Designing a minibinder against a bacterial MbtH-like protein

A surface that mixes oily and charged side chains poses two problems at once. A binder has to shield the nonpolar patches from water, yet leave each polar group either solvated or paired. The site on this bacterial MbtH-like domain-containing protein is such a surface, with tryptophan, leucine and methionine lying among lysines, glutamines and acids.

The target sequence is: MSWDDENTTIYQVVVNDEEQYSIWPDYKEIPGGWRAVGPKAPKQECLDYIKEVWTDMRPLSLRLHMQRAGSN

The starting design, a 90-residue minibinder, is: SKDLKELIDLIKEYAKTGSKKVLKKIIKKLEEVKKYTDEQKAIMIAEQIEVLRYGVSSLTVKQIIYFLLTIIKQLFPDKKEEILEFFHQQ

Backbone model:
């Protein structure tokens, strides 16, 4: 029995301080600056979750930059 | 840097044309550039590219450009303000 197939790997959804989403293998320590949110599931389920919840893809710093430029 | 300028030029072309061929060039360039950053950052960028590839058929050109901003800021941390100004104008 082999469990090294990526299709069987459990991933977690992670988000950074810029409100940007990604996936990360559940068995690996999450890099600094990222934190786990939402599901732990096979890759496709994690990708589907991101597709559903991440609708404003502007990084937080860009959104703030645009506010600063607009409020002049 | 030379790599940032090339990426910016490709993104301008993508913004104008919406060309999937241009998008593939951008992704290929990102995969080349990430090899010269630290290993953990490169691995995360590879995962972010997977997220982009999965969603590309359902994203608008503008959403894809903002997604690319996500990755480019990580590759060129010393150029954050320059990158933000460019993407504000797109």
């Amino acid at each position: 029995m082999s469990w090294d197939d990526e299709n069987t790997t459990i991933y977690q959804v992670v988000v950074n301080d810029e409100e940007q989403y990604s996936i990360w293998p559940d068995y690996k320590e999450i890099p600094g600056g990222w934190r786990a949110v939402g599901p732990k599931a096979p890759k496709q389920e994690c990708l589907d979750y991101i597709k559903e919840v991440w609708t404003d893809m502007r990084p937080l710093s860009l959104r703030l930059h645009m506010q600063r430029a607009g409020s002049n | 840097s030379k790599d940032l300028k090339e990426l910016i030029d490709l993104i301008k072309e993508y913004a104008k044309t919406g060309s999937k061929k241009v998008l593939k060039k951008i992704i290929k360039k990102l995969e080349e550039v990430k090899k010269y950053t630290d290993e953990q950052k490169a691995i995360m960028i590879a995962e972010q590219i997977e997220v982009l590839r999965y969603g590309v058929s359902s994203l608008t050109v503008k959403q894809i450009i903002y997604f690319l901003l996500t990755i480019i800021k990580q590759l060129f941390p010393d150029k954050k303000e320059e990158i933000l100004e460019f993407f504000h104008q797109q």

Every structure and outcome described here is a computed prediction, and none is a laboratory measurement. The starting binder meets the target through helices 3, 4 and 5 and the loop between helices 3 and 4. Each trial alters the running best and is compared with it.

Trial 1. The binder bearing H88Y is predicted to stick to the target about as well as the running best, here the starting design. On binder helix 5, histidine rests against target H65, while the larger tyrosine ring reaches target L62 as well. The wider contact brings no evident advantage, and H88 stays.

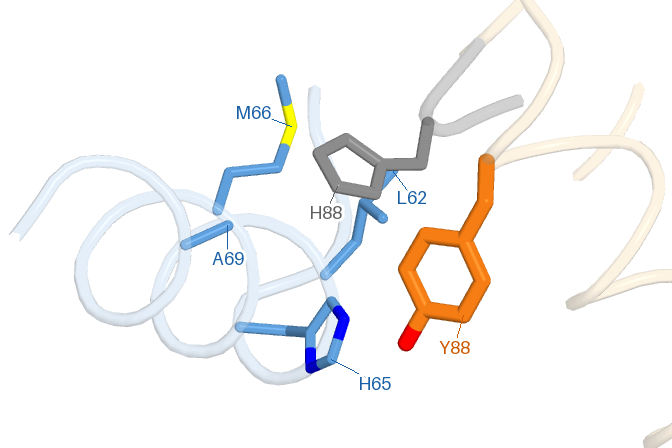
H88Y beside target L62, H65, M66 and A69, with the old side chain in gray, the new one in orange and target residues in blue. Dashes in these pictures mark polar contacts in a single prediction; the text follows the consensus of the predictions, so the two can differ.

Trial 2. What L69I produces, in the prediction, is essentially unaltered binding. Neither leucine nor isoleucine keeps up a contact with the target from this position on helix 4. Exchanging two nonpolar isomers here probably leaves the binding surface much as it was, and L69 is retained.

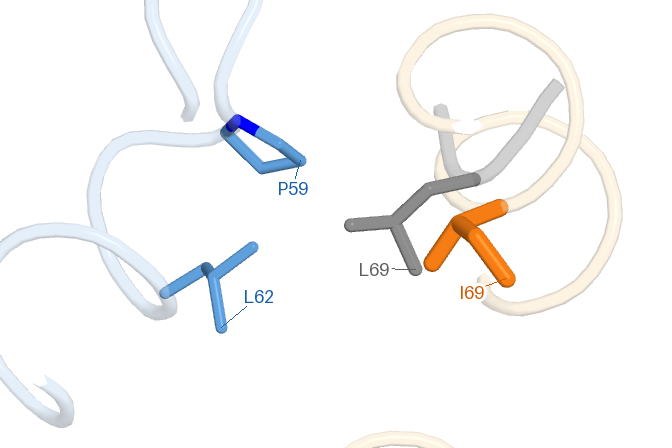
Binder change L69I, shown with target P59 and L62.

Trial 3. For the L84F variant, the computed affinity holds steady. Leucine on helix 5 touches target L62, and phenylalanine extends this to S61 and H65 of the same target helix. As in trial 1, covering more of that helix with an aromatic ring does not by itself help, so the change is set aside.

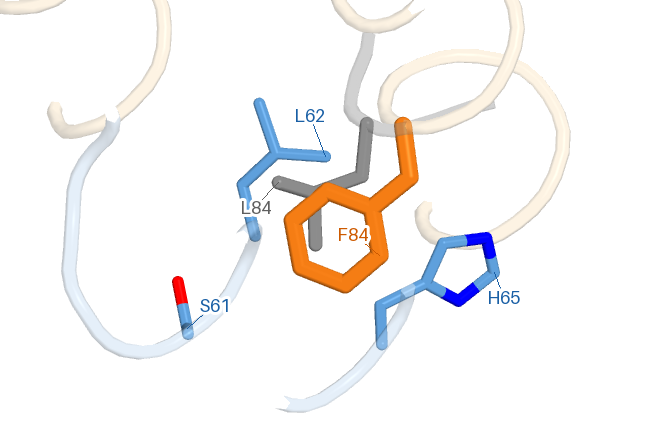
Binder change L84F, shown with target S61, L62 and H65.

Trial 4. With Y54N, interaction with the target is expected to be largely unaffected. The tyrosine on helix 3 lies against target Q44, L47 and D48 and forms a hydrogen bond to D48. Asparagine still touches target L47 and bonds to target Q44 instead. One polar partner may compensate for the other, which suggests that the ring is dispensable. The running best keeps Y54.

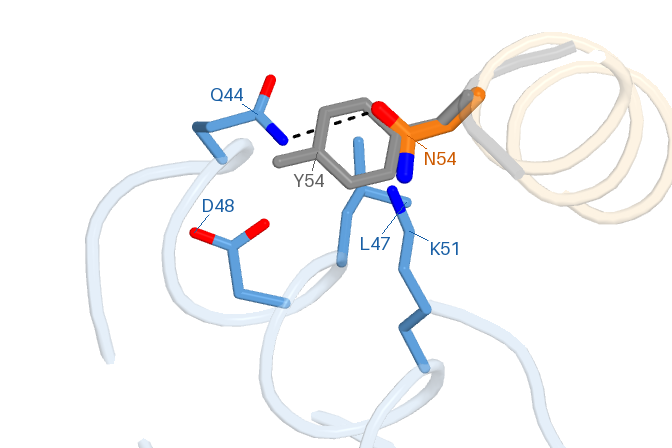
Binder change Y54N, shown with target Q44, L47, D48 and K51.

Trial 5. The prediction for G55R is a gain in affinity. Glycine, on helix 3, has no side chain and makes no lasting contact. Arginine lies against target K51 and M57 and donates a hydrogen bond to the backbone of target W54. A side chain here plausibly fills unused space, and replacing flexible glycine may also steady the helix. G55R is carried forward.

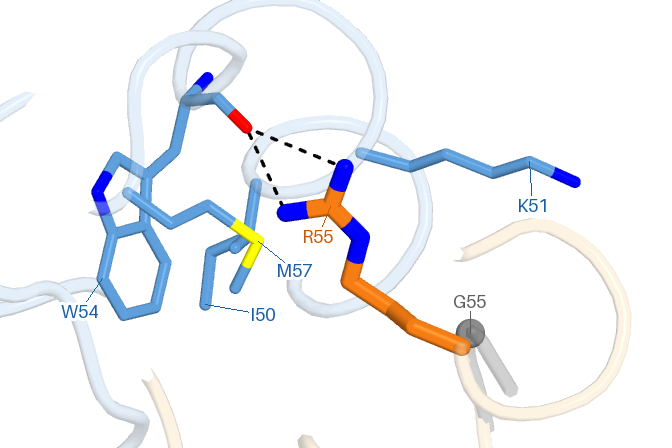
Binder change G55R, shown with target I50, K51, W54 and M57.

Trial 6. The binder bearing Q48W, F67Y and F87Y is predicted to stick far less well than the running best. On helix 3, tryptophan keeps the glutamine's contact with target W34 and adds target Q20, S22 and a hydrogen bond to the backbone of target Y21. Binder Y67, on helix 4, meets target W54 and M57 as phenylalanine does, while binder Y87, on helix 5, adds target P59 to L62. These contacts do not explain the loss. Crowding or burial of polar groups is possible, but no single change can be blamed, and all three are dropped.

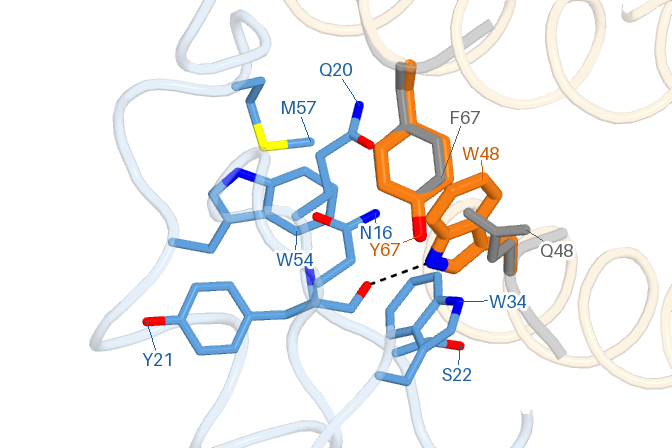
Binder changes Q48W and F67Y, shown with target Q20, Y21, S22, W34, W54 and M57.

Trial 7. What Q40Y produces is much the same modelled binding. Glutamine on helix 3 touches target W24 and P31, whereas tyrosine touches only P31. Aromatic rings often sit well against proline, which may offset the missing tryptophan contact. Q40 remains.

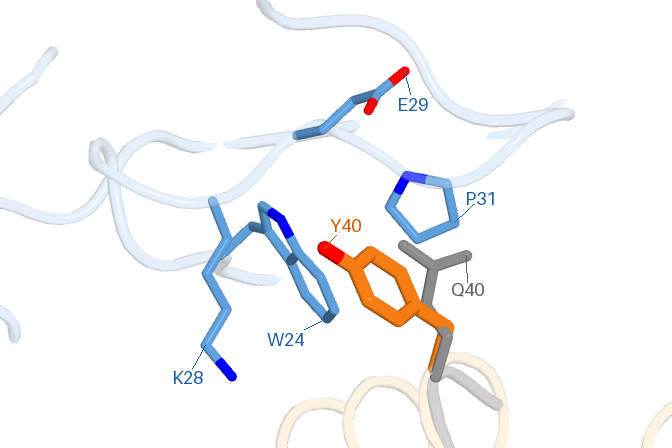
Binder change Q40Y, shown with target W24, K28, E29 and P31.

Trial 8. For the L59Y variant, the predicted affinity declines. Either side chain reaches target M57 from the binder's loop, but with tyrosine present, binder R55 loses both its contact with that methionine and its hydrogen bond to the backbone of target W54. The larger, more rigid side chain may fit this spot poorly and disturb its neighbours. L59 is kept.

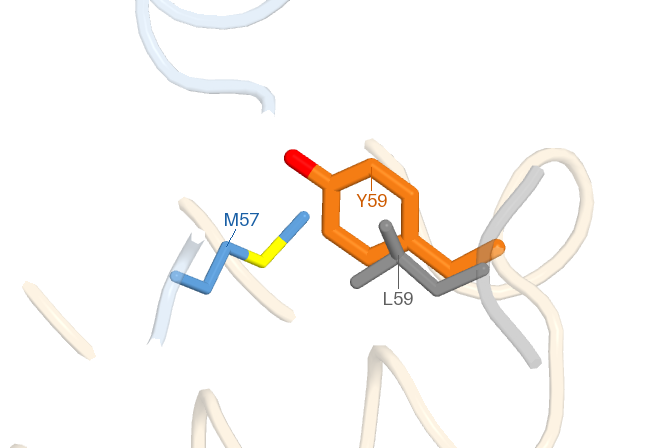
Binder change L59Y, shown with target M57.

Trial 9. With I43E, E47F and L84K together, interaction with the target is expected to be favoured. On helix 3, binder E43 preserves the isoleucine's contact with target W24 and adds a salt bridge to target K28. Nearby, binder F47 covers target Y11 and P25 as well as I23 and W24, which glutamate already touches. On helix 5, K84 gives up the leucine's contact with target L62. Elsewhere, binder M44 gains target V14 and binder F87 gains target P59. Pairing a charge and removing an acid from a nonpolar patch are both plausible benefits, but this trial cannot separate them. All three changes are carried forward.

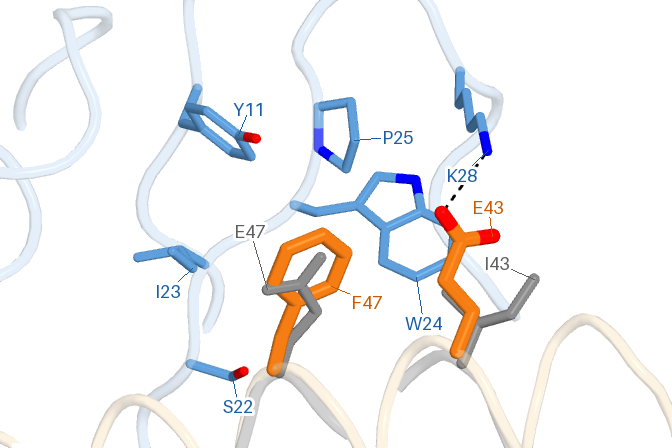
Binder changes E47F and I43E, shown with target Y11, I23, W24, P25 and K28.

Trial 10. The computed verdict on F67V is a gain in affinity. Phenylalanine on helix 4 contacts target W54 and M57, while valine in this model touches only W54. Its neighbour, binder Y66, takes up target M57, although binder T70 loses its hydrogen bond to target Q20. A smaller nonpolar group may let the helix settle more comfortably, a reading consistent with tyrosine's presence in the poor variant of trial 6. V67 joins the running best.

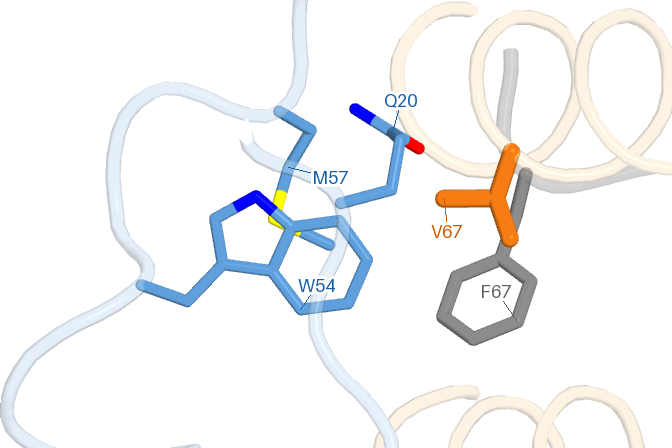
Binder change F67V, shown with target Q20, W54 and M57.

Trial 11. The binder bearing F87E is predicted to hold the target more tightly than the running best. The contact made from this helix 5 position shifts from target P59 to target L62. Binder T70 regains its hydrogen bond to target Q20, while binder Y54 stops resting against target Q44 and binder K73 loses its salt bridge to target E18. This mixed exchange offers no clear explanation, though the position may simply be ill suited to a bulky ring. E87 is carried forward.

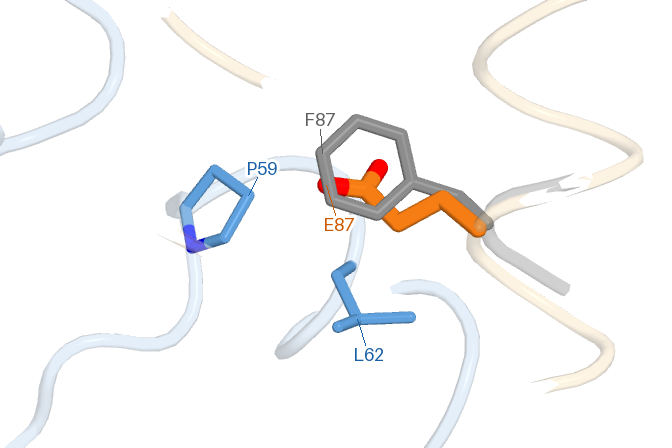
Binder change F87E, shown with target P59 and L62.

Trial 12. What E43D, K84Y and E87F jointly produce is weaker predicted binding. The shorter aspartate still touches target W24 and pairs with target K28. Binder K84 only grazes target E18 and S61, and tyrosine finds no stable partner there. Binder F87 moves back from target L62 to P59, and the accompanying shifts of trial 11 are reversed. Undoing that gain probably contributes to the loss, though the other two changes may share in it. None is kept.

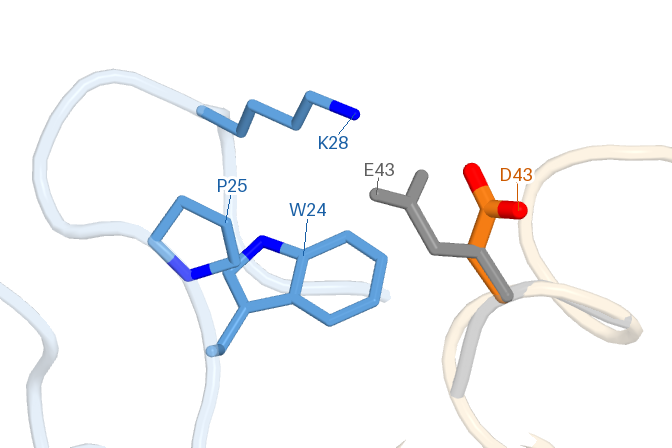
Binder change E43D, shown with target W24, P25 and K28.

Trial 13. For the variant combining Q40L, K73R and Q74M, the modelled affinity falls. Leucine keeps the glutamine's contact with target W24 but loses target P31. Positions 73 and 74, on binder helix 4, only brush the target before and after. Target M57 trades contact with binder V67 for binder R55, and binder K84 forms a salt bridge to target E18. Replacing two glutamines with nonpolar groups that gain no packing may be unhelpful, but the cause is unresolved. The running best stands.

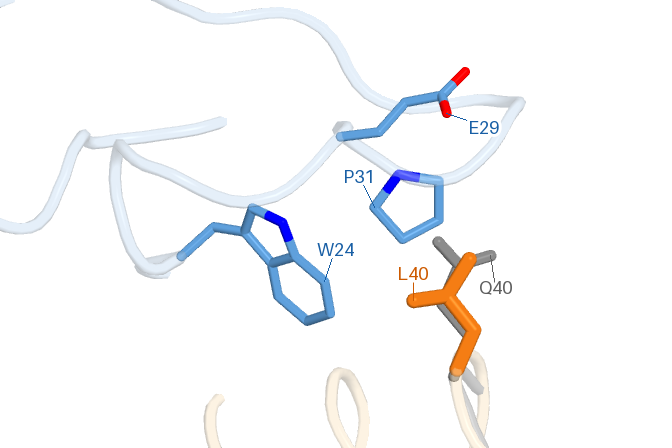
Binder change Q40L, shown with target W24, E29 and P31.

Trial 14. With R55M, the interaction is expected to be about as favourable as before. In the running best, arginine touches target K51 and bonds to the backbone of target W54. Methionine gives up that bond but lies against target K51, W54 and M57. Binder Y54 also gains packing against target Q44 and D48, and binder H88 against target L62. Added packing appears able to stand in for the hydrogen bond. R55 stays.

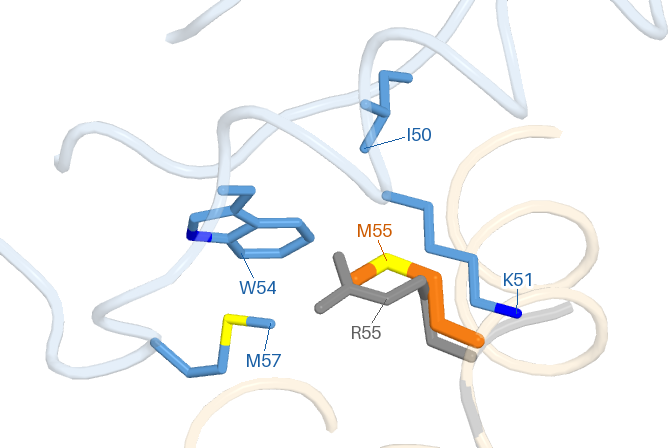
Binder change R55M, shown with target I50, K51, W54 and M57.

Trial 15. The prediction for R55V is no real difference in affinity. Valine retains the contact with target K51 without the hydrogen bond, while binder V51 gains target W54 and binder Y54 settles against target Q44 and D48. Since arginine, methionine and valine fare alike, the gain in trial 5 probably comes from supplying a side chain beside target K51, with little need for length or charge. R55 is again retained.

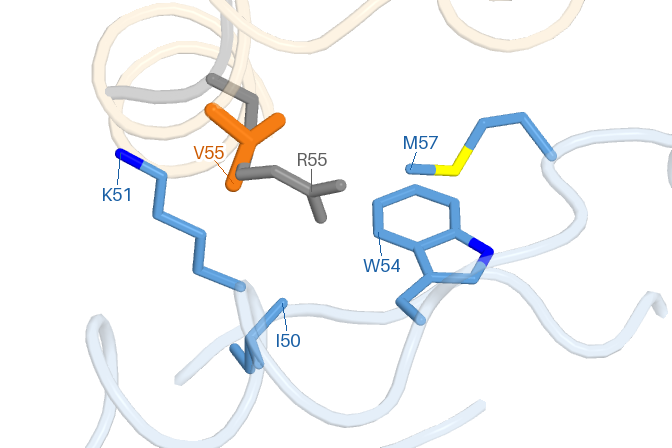
Binder change R55V, shown with target I50, K51, W54 and M57.

Trial 16. The binder bearing F47G is predicted to stick about as well as the running best. The ring's contacts with target Y11, I23, W24 and P25 give way to a faint touch on target S22 and I23. The rest of helix 3 may compensate: binder E43 reaches target P25, and target S22 gains a contact with binder Q48 and a backbone hydrogen bond with binder M44. The gain in trial 9 may therefore owe less to the ring than to removing E47 or to the accompanying changes. F47 is kept.

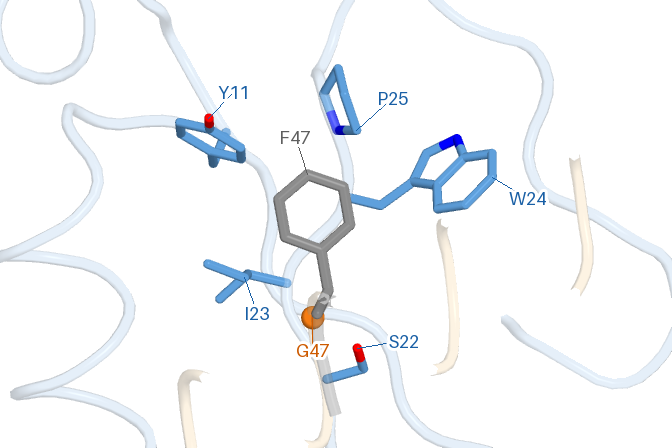
Binder change F47G, shown with target Y11, S22, I23, W24 and P25.

The best design overall is that of trial 11, which carries I43E, E47F, G55R, F67V, L84K and F87E. It is predicted to bind far better than the start, and its interface is modelled with confidence.

Its sequence is: SKDLKELIDLIKEYAKTGSKKVLKKIIKKLEEVKKYTDEQKAEMIAFQIEVLRYRVSSLTVKQIIYVLLTIIKQLFPDKKEEIKEFEHQQ

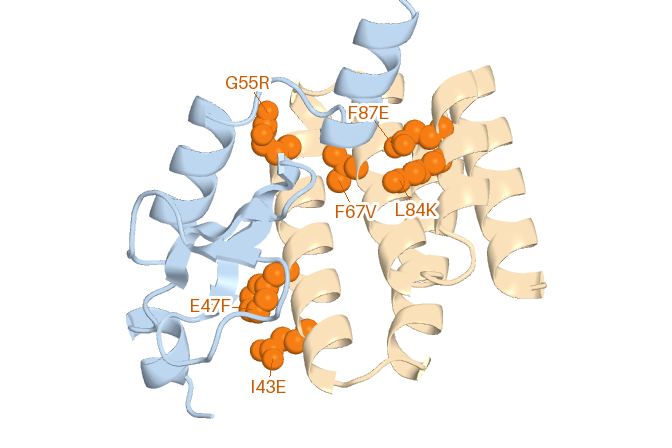
The final complex, with the target in pale blue, the binder in pale orange and side chains that differ from the start as orange spheres.

The predictions favour a binder whose helix 3 spans the target's nonpolar patches and pairs with nearby charges. Binder M44 covers target V14, W24, P31 and W34, and binder V51 meets target S22 and I50, while the acids at binder positions 43 and 50 pair with target K28 and K43. On helix 4, binder Y66 lies across target M57, R58, P59 and L62, and binder T70 bonds to target Q20. Of these binder positions only 43 is varied, and never alone, so their roles rest mainly on the modelled contacts.

The clearest predicted preferences in the binder are for a side chain at 55, where arginine, methionine and valine all serve, for leucine over tyrosine at 59, for valine over phenylalanine at 67, and for glutamate over phenylalanine at 87. Rings at 47 and 54 are replaceable, and new ones at 40, 84 and 88 bring no evident benefit. The predictions advise against glycine at 55, against aromatic bulk at 59, 67 and 87, and, less certainly, against tryptophan at 48 or nonpolar replacements for the glutamines at 40 and 74 made together.